A tryptophan anchors this site on an endolysin from Caudoviricetes, with a lysine, a tyrosine and a proline-rich loop offering further footholds. Every structure and outcome here is a computed view of the interface, and none is a laboratory measurement.

Target sequence: MIDTLKKAFSLLPPKMNTQAAAQVVLAICYQESHLRTRRQIGGGPARGLAQFEKGNQASKGGVWGVMNHYIVGPIAKAVCEQLGVKSDVDSVYNELEFNDVLAFALARLLLWTSPAPLPTTQQAAWDVYLKTWNPGKPRPADWPQSWLAARGLVDGQ

Starting minibinder, 83 residues: QDFDENYTPEELLKIAEFLFKLAKINPELKDGDQEFRLEILEEYYNKIKSGKYSEKEFKEFIQITSDASKMLSLLIKEYKEKQ

Folding the sequences together gives this model.
Amino acid sequence: MIDTLKKAFSLLPPKMNTQAAAQVVLAICYQESHLRTRRQIGGGPARGLAQFEKGNQASKGGVWGVMNHYIVGPIAKAVCEQLGVKSDVDSVYNELEFNDVLAFALARLLLWTSPAPLPTTQQAAWDVYLKTWNPGKPRPADWPQSWLAARGLVDGQ
Amino acid sequence: QDFDENYTPEELLKIAEFLFKLAKINPELKDGDQEFRLEILEEYYNKIKSGKYSEKEFKEFIQITSDASKMLSLLIKEYKEKQ
């Protein structure tokens, strides 16, 4: 898992490739999917380790939001090109179920769109997660485990 | 702080100059994402200052200036809370 995340971050601008960002992205993905689930349980629309929804122009969220962002959108398209993935919203959304490198890269780009410092504490990271992922059913009781699991993965380097 | 199209190019250029100065004199407020945001801000600043820019580029300058300002404010707040 950490090697897949390292590959994803190697496709991004160097300043996005930090250990602090890796821990936040891993914690969010652990919270969303336990780093295992790539299709939302119960038949919902979320896909990949970061559980992206497709989004649209009206919501400005999900895959649509990342791919159409004025800064990270071009970066996401370059990632898609390097991975051999068509960069339209539908193709990216469908690929997230089968491509963990893409899932981690898009998760990092979504995190970047928030004008907030990269968090270094459990509580600050929870607040950033809520703001950026806007989960329909936030599960705060699960977050300490997600944060510790992510720290363990990053420190095990 | 959100900025909008009611700000003149000259006003936004001065705001960007202020942000660059604050970043330079506060090296302890470092954050990799803010550093990248400031690089992008500088690219827009130079284009807007040249006078050769599109309406789209000006709207993007408004957005990146606002984002960089918001993040600096949060970095300052975190620093004060640690003191």

The binder's helix 2 lies against that tryptophan, target W112, and against target K15, while helix 3 reaches from target Y70 to P117. Mutations are always in the binder. Each trial alters the reference, meaning the best design so far, and is compared with it.

What do D31Y and R37N do? Loop residue D31 hydrogen-bonds to the backbone of target L118, while R37 in helix 2 rests on target W112 and bonds to the backbone of W112 and S114.

Prediction: Computed binding goes down sharply. No reliable pose emerges, possibly because neither replacement can preserve those backbone bonds.

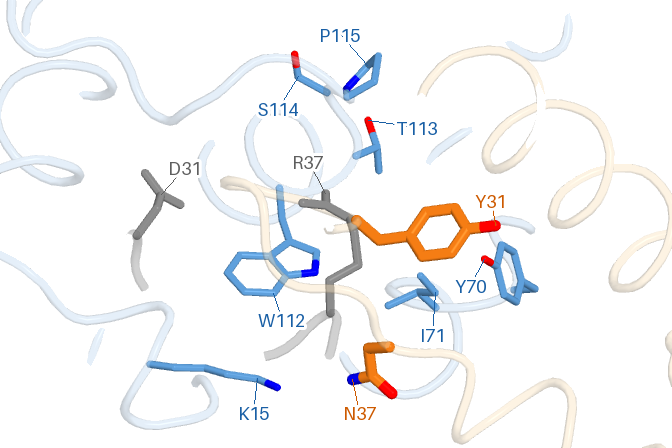
R37N and D31Y near target W112 and S114, with old side chains gray, new ones orange and target residues blue. In every panel, a dashed line is a polar contact in that particular model; the text counts only contacts that most of the models share.

How do E39W and D67W fare? E39 in helix 2 forms a salt bridge with target K15, and D67 in helix 3 grazes target Y70 and P115.

Prediction: The variant scores far below the reference. W67 settles against target W112, S114 and P115, but W39 finds no lasting partner. The added packing apparently cannot repay the losses, including the salt bridge.

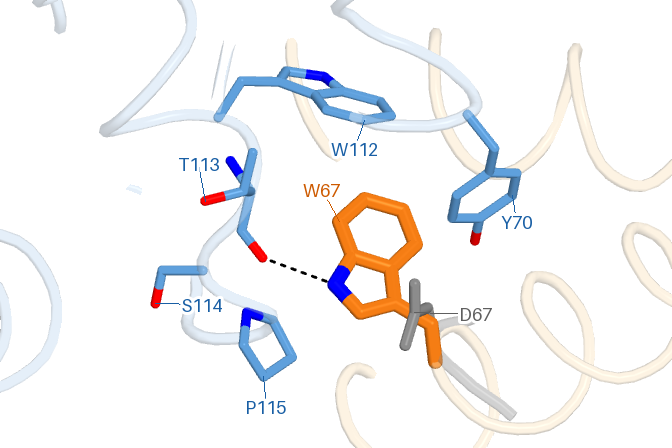
D67W beside target Y70 and W112 through P115.

What follows from R37K and E78M? R37 holds the target backbone at W112 and S114, and E78 in helix 3 leans on target P117.

Prediction: Computed binding goes up, and both mutations enter the reference. K37 keeps the backbone bonds and M78 stays on target P117. Lysine still donates hydrogen bonds, and methionine may suit the nonpolar proline ring better, but their contributions cannot be separated.

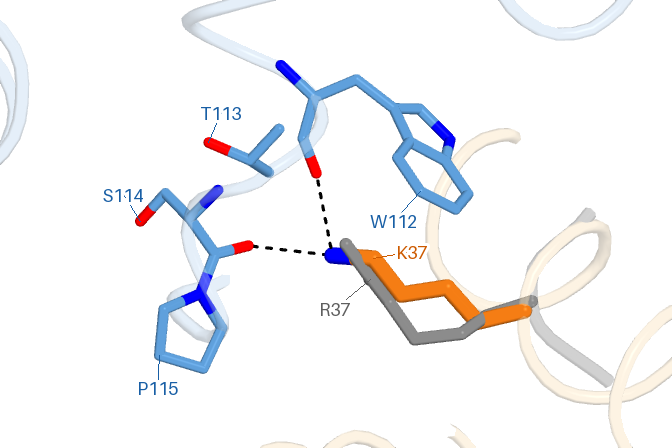
R37K beside target W112 through P115.

What happens with D31N and E39N? These acids engage the target's L118 backbone and K15 side chain, respectively.

Prediction: A much weaker binder is expected. Each asparagine only brushes the former partner, and binder F36 leaves target K15. Negative charge may matter at either position or both.

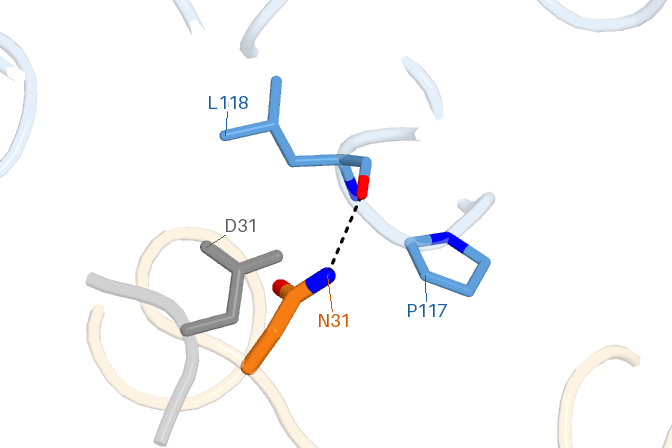
D31N beside target P117 and L118.

Where do E35S, F36H, Q63K and L75Y lead? E35 touches target K15, F36 nestles among target P13, K15, M16 and W112, and Q63 and L75 meet target Y70 and P117, respectively.

Prediction: The set is predicted to be highly damaging, with no dependable placement of the binder. Polar histidine may suit the greasy patch poorly, though any of the mutations could contribute.

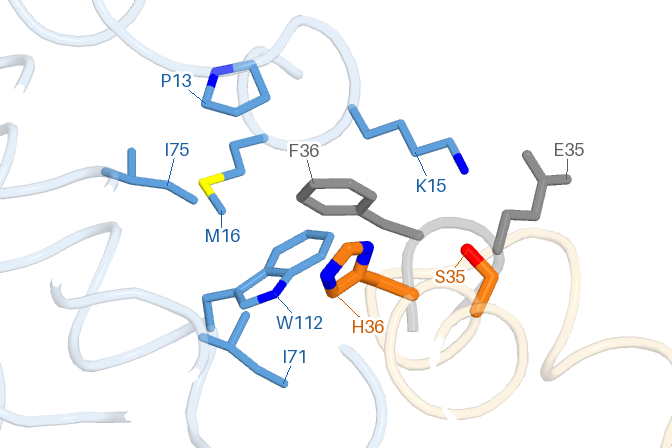
F36H and E35S near target P13, K15, M16 and W112.

How does the design respond to D31L and M78Y? D31 bonds to the backbone of target L118, and M78 rests on target P117.

Prediction: Computed binding falls steeply. Neither new residue holds a contact, although binder E35 gains a salt bridge to target K15. Leucine's side chain cannot hydrogen-bond, which plausibly explains part of the drop.

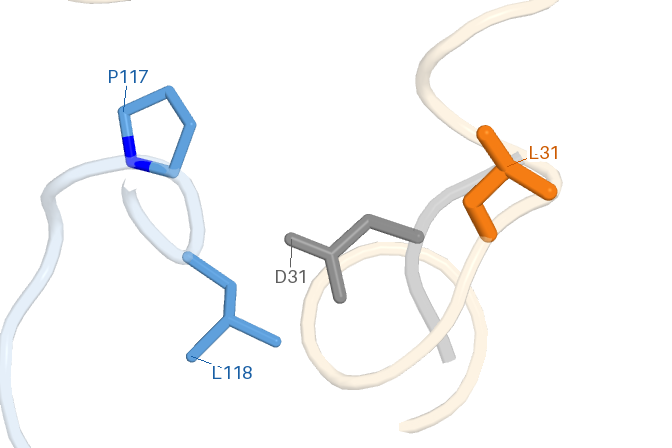
D31L beside target P117 and L118.

What about F58Y and A68V? Both positions lie in helix 3, without consistent target contact.

Prediction: The pair is predicted to be advantageous and is carried forward. Neither new residue engages the target, so contacts do not explain the gain.

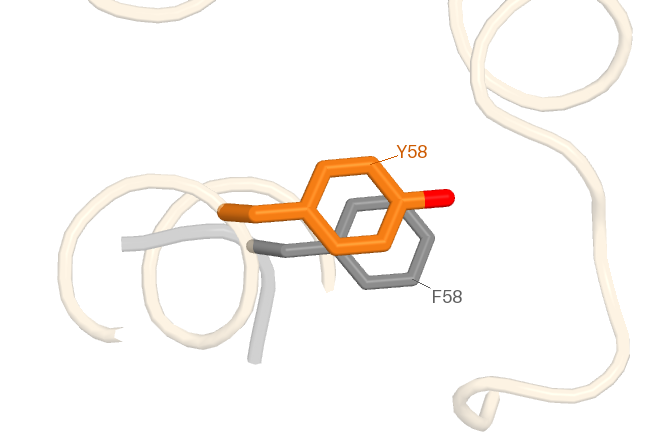
F58Y, with no target residue near enough to draw.

What comes of G32D, E35Q, F36L and L74I? In helix 2, G32 and E35 skim target K15 and F36 touches target P13, K15, M16 and W112. In helix 3, L74 meets target A116.

Prediction: This design scores above the reference and replaces it. D32 lies against target K15 and T18, and Q35 against K15. L36 keeps its predecessor's partners except P13, while I74 and K70 reach target P115. Added packing and an acid near lysine may help, but no mutation is tested alone.

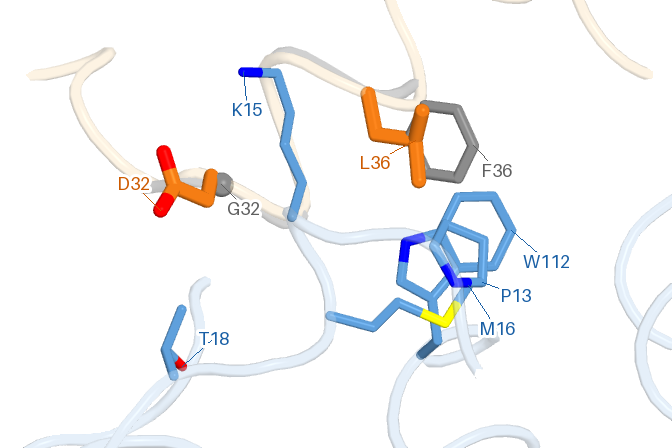
F36L and G32D among target P13, K15, M16, T18 and W112.

How do K37I and E60P play out? K37 bonds to the target backbone at W112 and S114, and E60 in helix 3 touches target Y70.

Prediction: They are predicted to diminish binding greatly. The binder shifts, leaving I37 grazing target I71 and P60 against target E81. Isoleucine's lack of a side-chain donor and proline's tendency to disturb helices are both plausible causes.

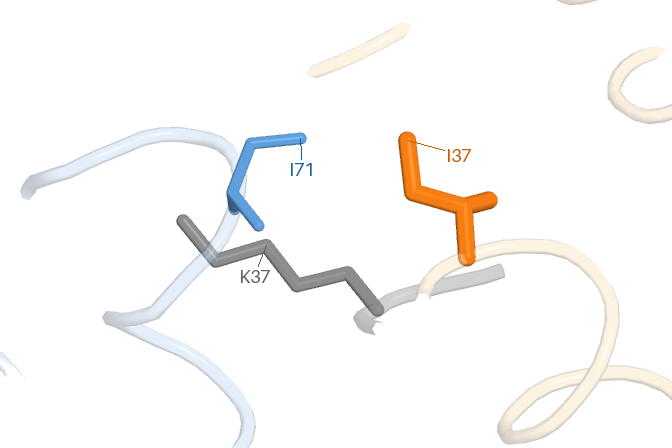
K37I near target I71, with the old binder laid onto the new pose.

What is the effect of I64A and I74L? In helix 3, I64 rests on target Y70 and bonds to it through its own backbone, while I74 touches target P115.

Prediction: Both are predicted to be tolerated, with little change, so the reference stands. A64 keeps the same contacts, and L74 meets target P115 and A116. A backbone bond presumably needs no particular side chain.

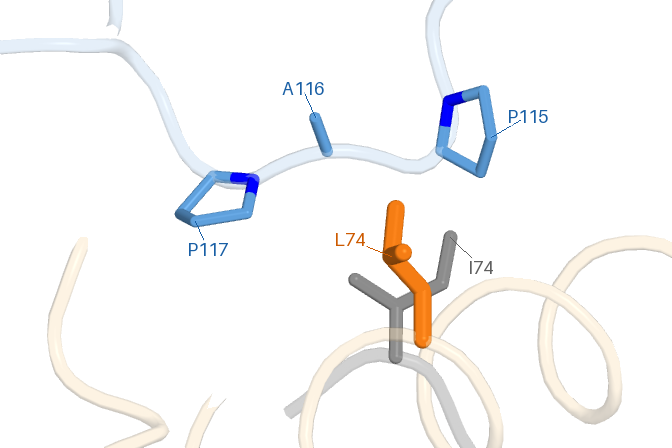
I74L beside target P115, A116 and P117.

What do D32P and Y44F bring to helix 2? D32 lies against target K15 and T18, and Y44 just reaches target I71.

Prediction: Computed binding stays about level, and neither is kept. P32 and F44 retain those contacts, suggesting that neither the acid at 32 nor the hydroxyl at 44 is essential.

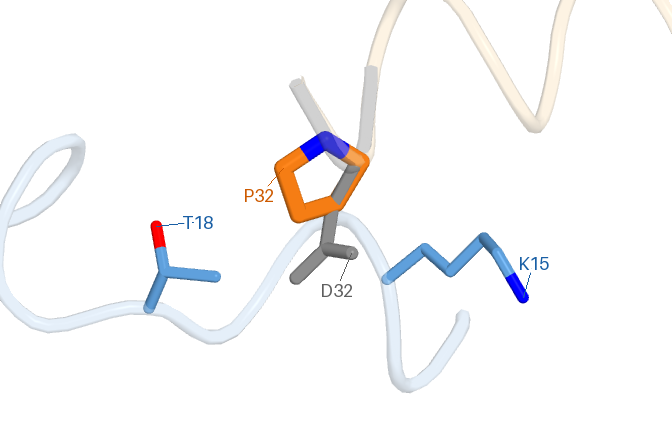
D32P beside target K15 and T18.

How do D32E, K37G, E39I and I64L combine? D32 touches target K15 and T18, K37 bonds to the target backbone, E39 pairs with target K15, and I64 meets target Y70.

Prediction: The result scores well below the reference. E32 and L64 keep their partners, but G37 loses the backbone bonds and I39 touches target K15 without a salt bridge. Those polar losses are the likeliest explanation.

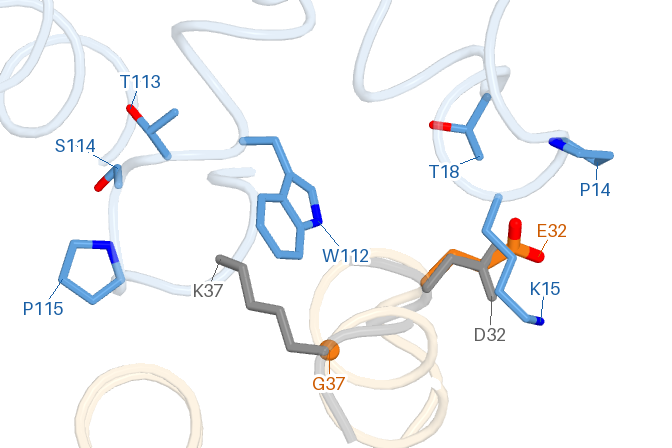
D32E and K37G near target K15, T18, W112 and S114.

What if the mutations are K37Q and E39Y? K37 bonds to the backbone of target W112 and S114, and E39 pairs with target K15.

Prediction: Computed binding drops a long way. Q37 touches target W112 without those bonds, and Y39 has no stable partner. Binder D32 picks up a salt bridge to target K15, apparently too little compensation.

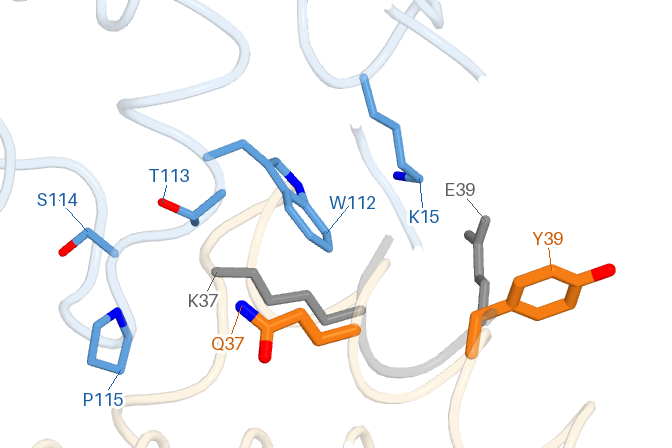
K37Q and E39Y near target K15, W112 and S114.

Where do D32Q, Q34L, Q63Y and D67Y take the design? D32 touches target K15 and T18, and Q34 in helix 2 touches target P117. Q63 leans on target Y70, to which D67 hydrogen-bonds.

Prediction: This is expected to be a far weaker binder. Q32 bonds to target T18, L34 loses contact, and both tyrosines bond to target H69. However, I64 leaves target Y70 and I40 leaves target I71, so the bulky rings may displace useful contacts.

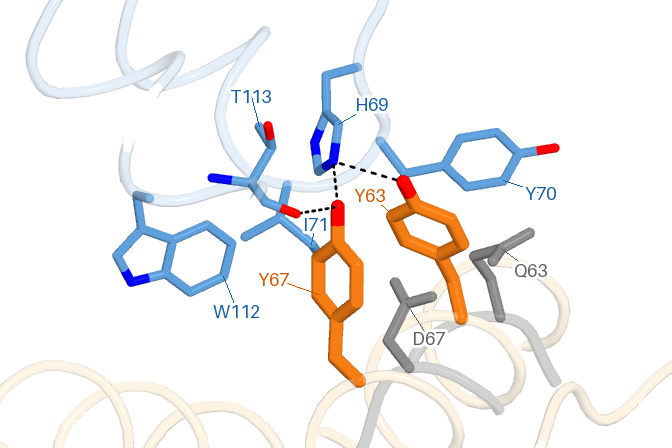
D67Y and Q63Y near target H69, Y70, W112 and T113.

What results from D33I, I64V, M71Y and I74Y? D33 in helix 2 forms a salt bridge with target R108 and touches W112. I64 meets target Y70, and I74 rests on target P115, which M71 grazes.

Prediction: The combination is predicted to be severely damaging, and its pose is uncertain. Removing the acid or crowding the target loop with tyrosines could be responsible.

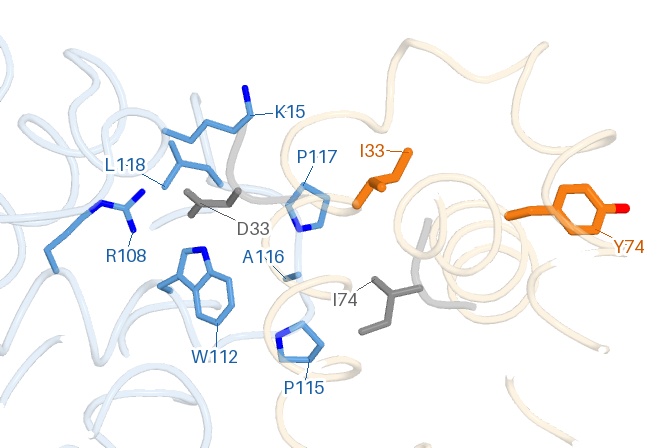
D33I and I74Y near target R108, W112 and P115, with the variant laid onto the earlier design's pose.

How does a design with D32N, K37Q, I40V and D67V compare? D32 touches target K15 and T18, and I40 in helix 2 lies on target I71 and W112. K37 bonds to the target backbone, and D67 to target Y70.

Prediction: It scores far below the reference, without a trustworthy pose. Another loss of backbone bonds with Q37 would fit, though the other mutations may share the blame.

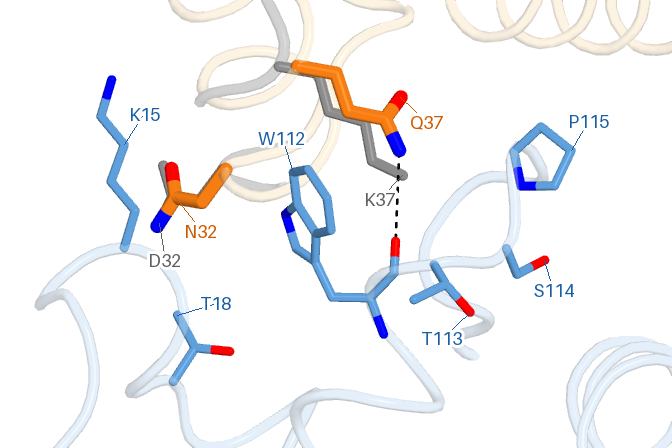
K37Q and D32N near target K15, T18, W112 and S114.

What do K70N and L75V do in helix 3? K70 rests on target P115, and L75 lightly touches target P117.

Prediction: Computed binding hardly moves, and the reference is retained. N70 only skims target P115 while V75 settles on P117, perhaps an even trade.

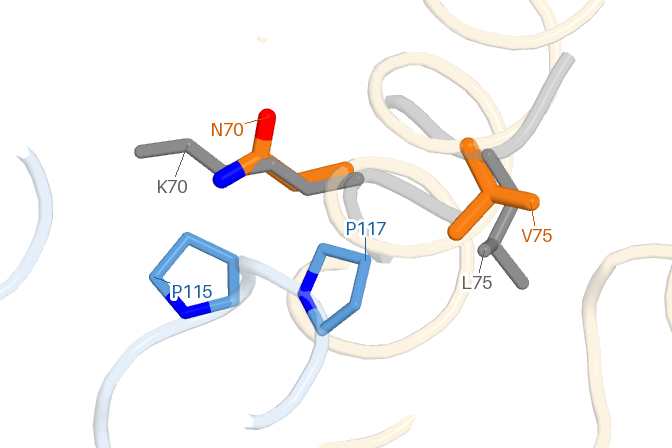
K70N and L75V beside target P115 and P117.

The best design overall carries G32D, E35Q, F36L, R37K, F58Y, A68V, L74I and E78M. Its interface is modelled with confidence, and it is expected to be a much stronger binder than the starting design.

Final sequence: QDFDENYTPEELLKIAEFLFKLAKINPELKDDDQQLKLEILEEYYNKIKSGKYSEKEYKEFIQITSDVSKMLSILIKMYKEKQ

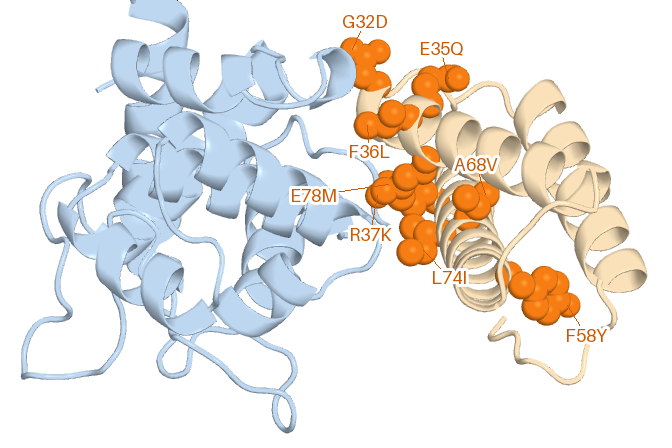
The final complex, with the target pale blue, the binder pale orange and side chains that differ from the start as orange spheres.

The predictions favor polar anchors around a nonpolar center. The anchors are aspartate at binder position 31 for the target L118 backbone, acids at 33 and 39 for target R108 and K15, and lysine or arginine at 37 for the backbone of target W112 and S114. Between them, hydrophobic side chains at 36 and 40 cover target M16, I71 and W112. Along helix 3, positions 60, 63, 64 and 67 surround target Y70, while aliphatic residues at 74 and methionine at 78 suit the target's prolines. Positions 32, 64, 70 and 75 appear to allow some variety.

The predictions argue against removing the anchors or placing large aromatic rings at 67, even when new contacts appear. Because every trial combines mutations, these preferences for individual positions remain inferences.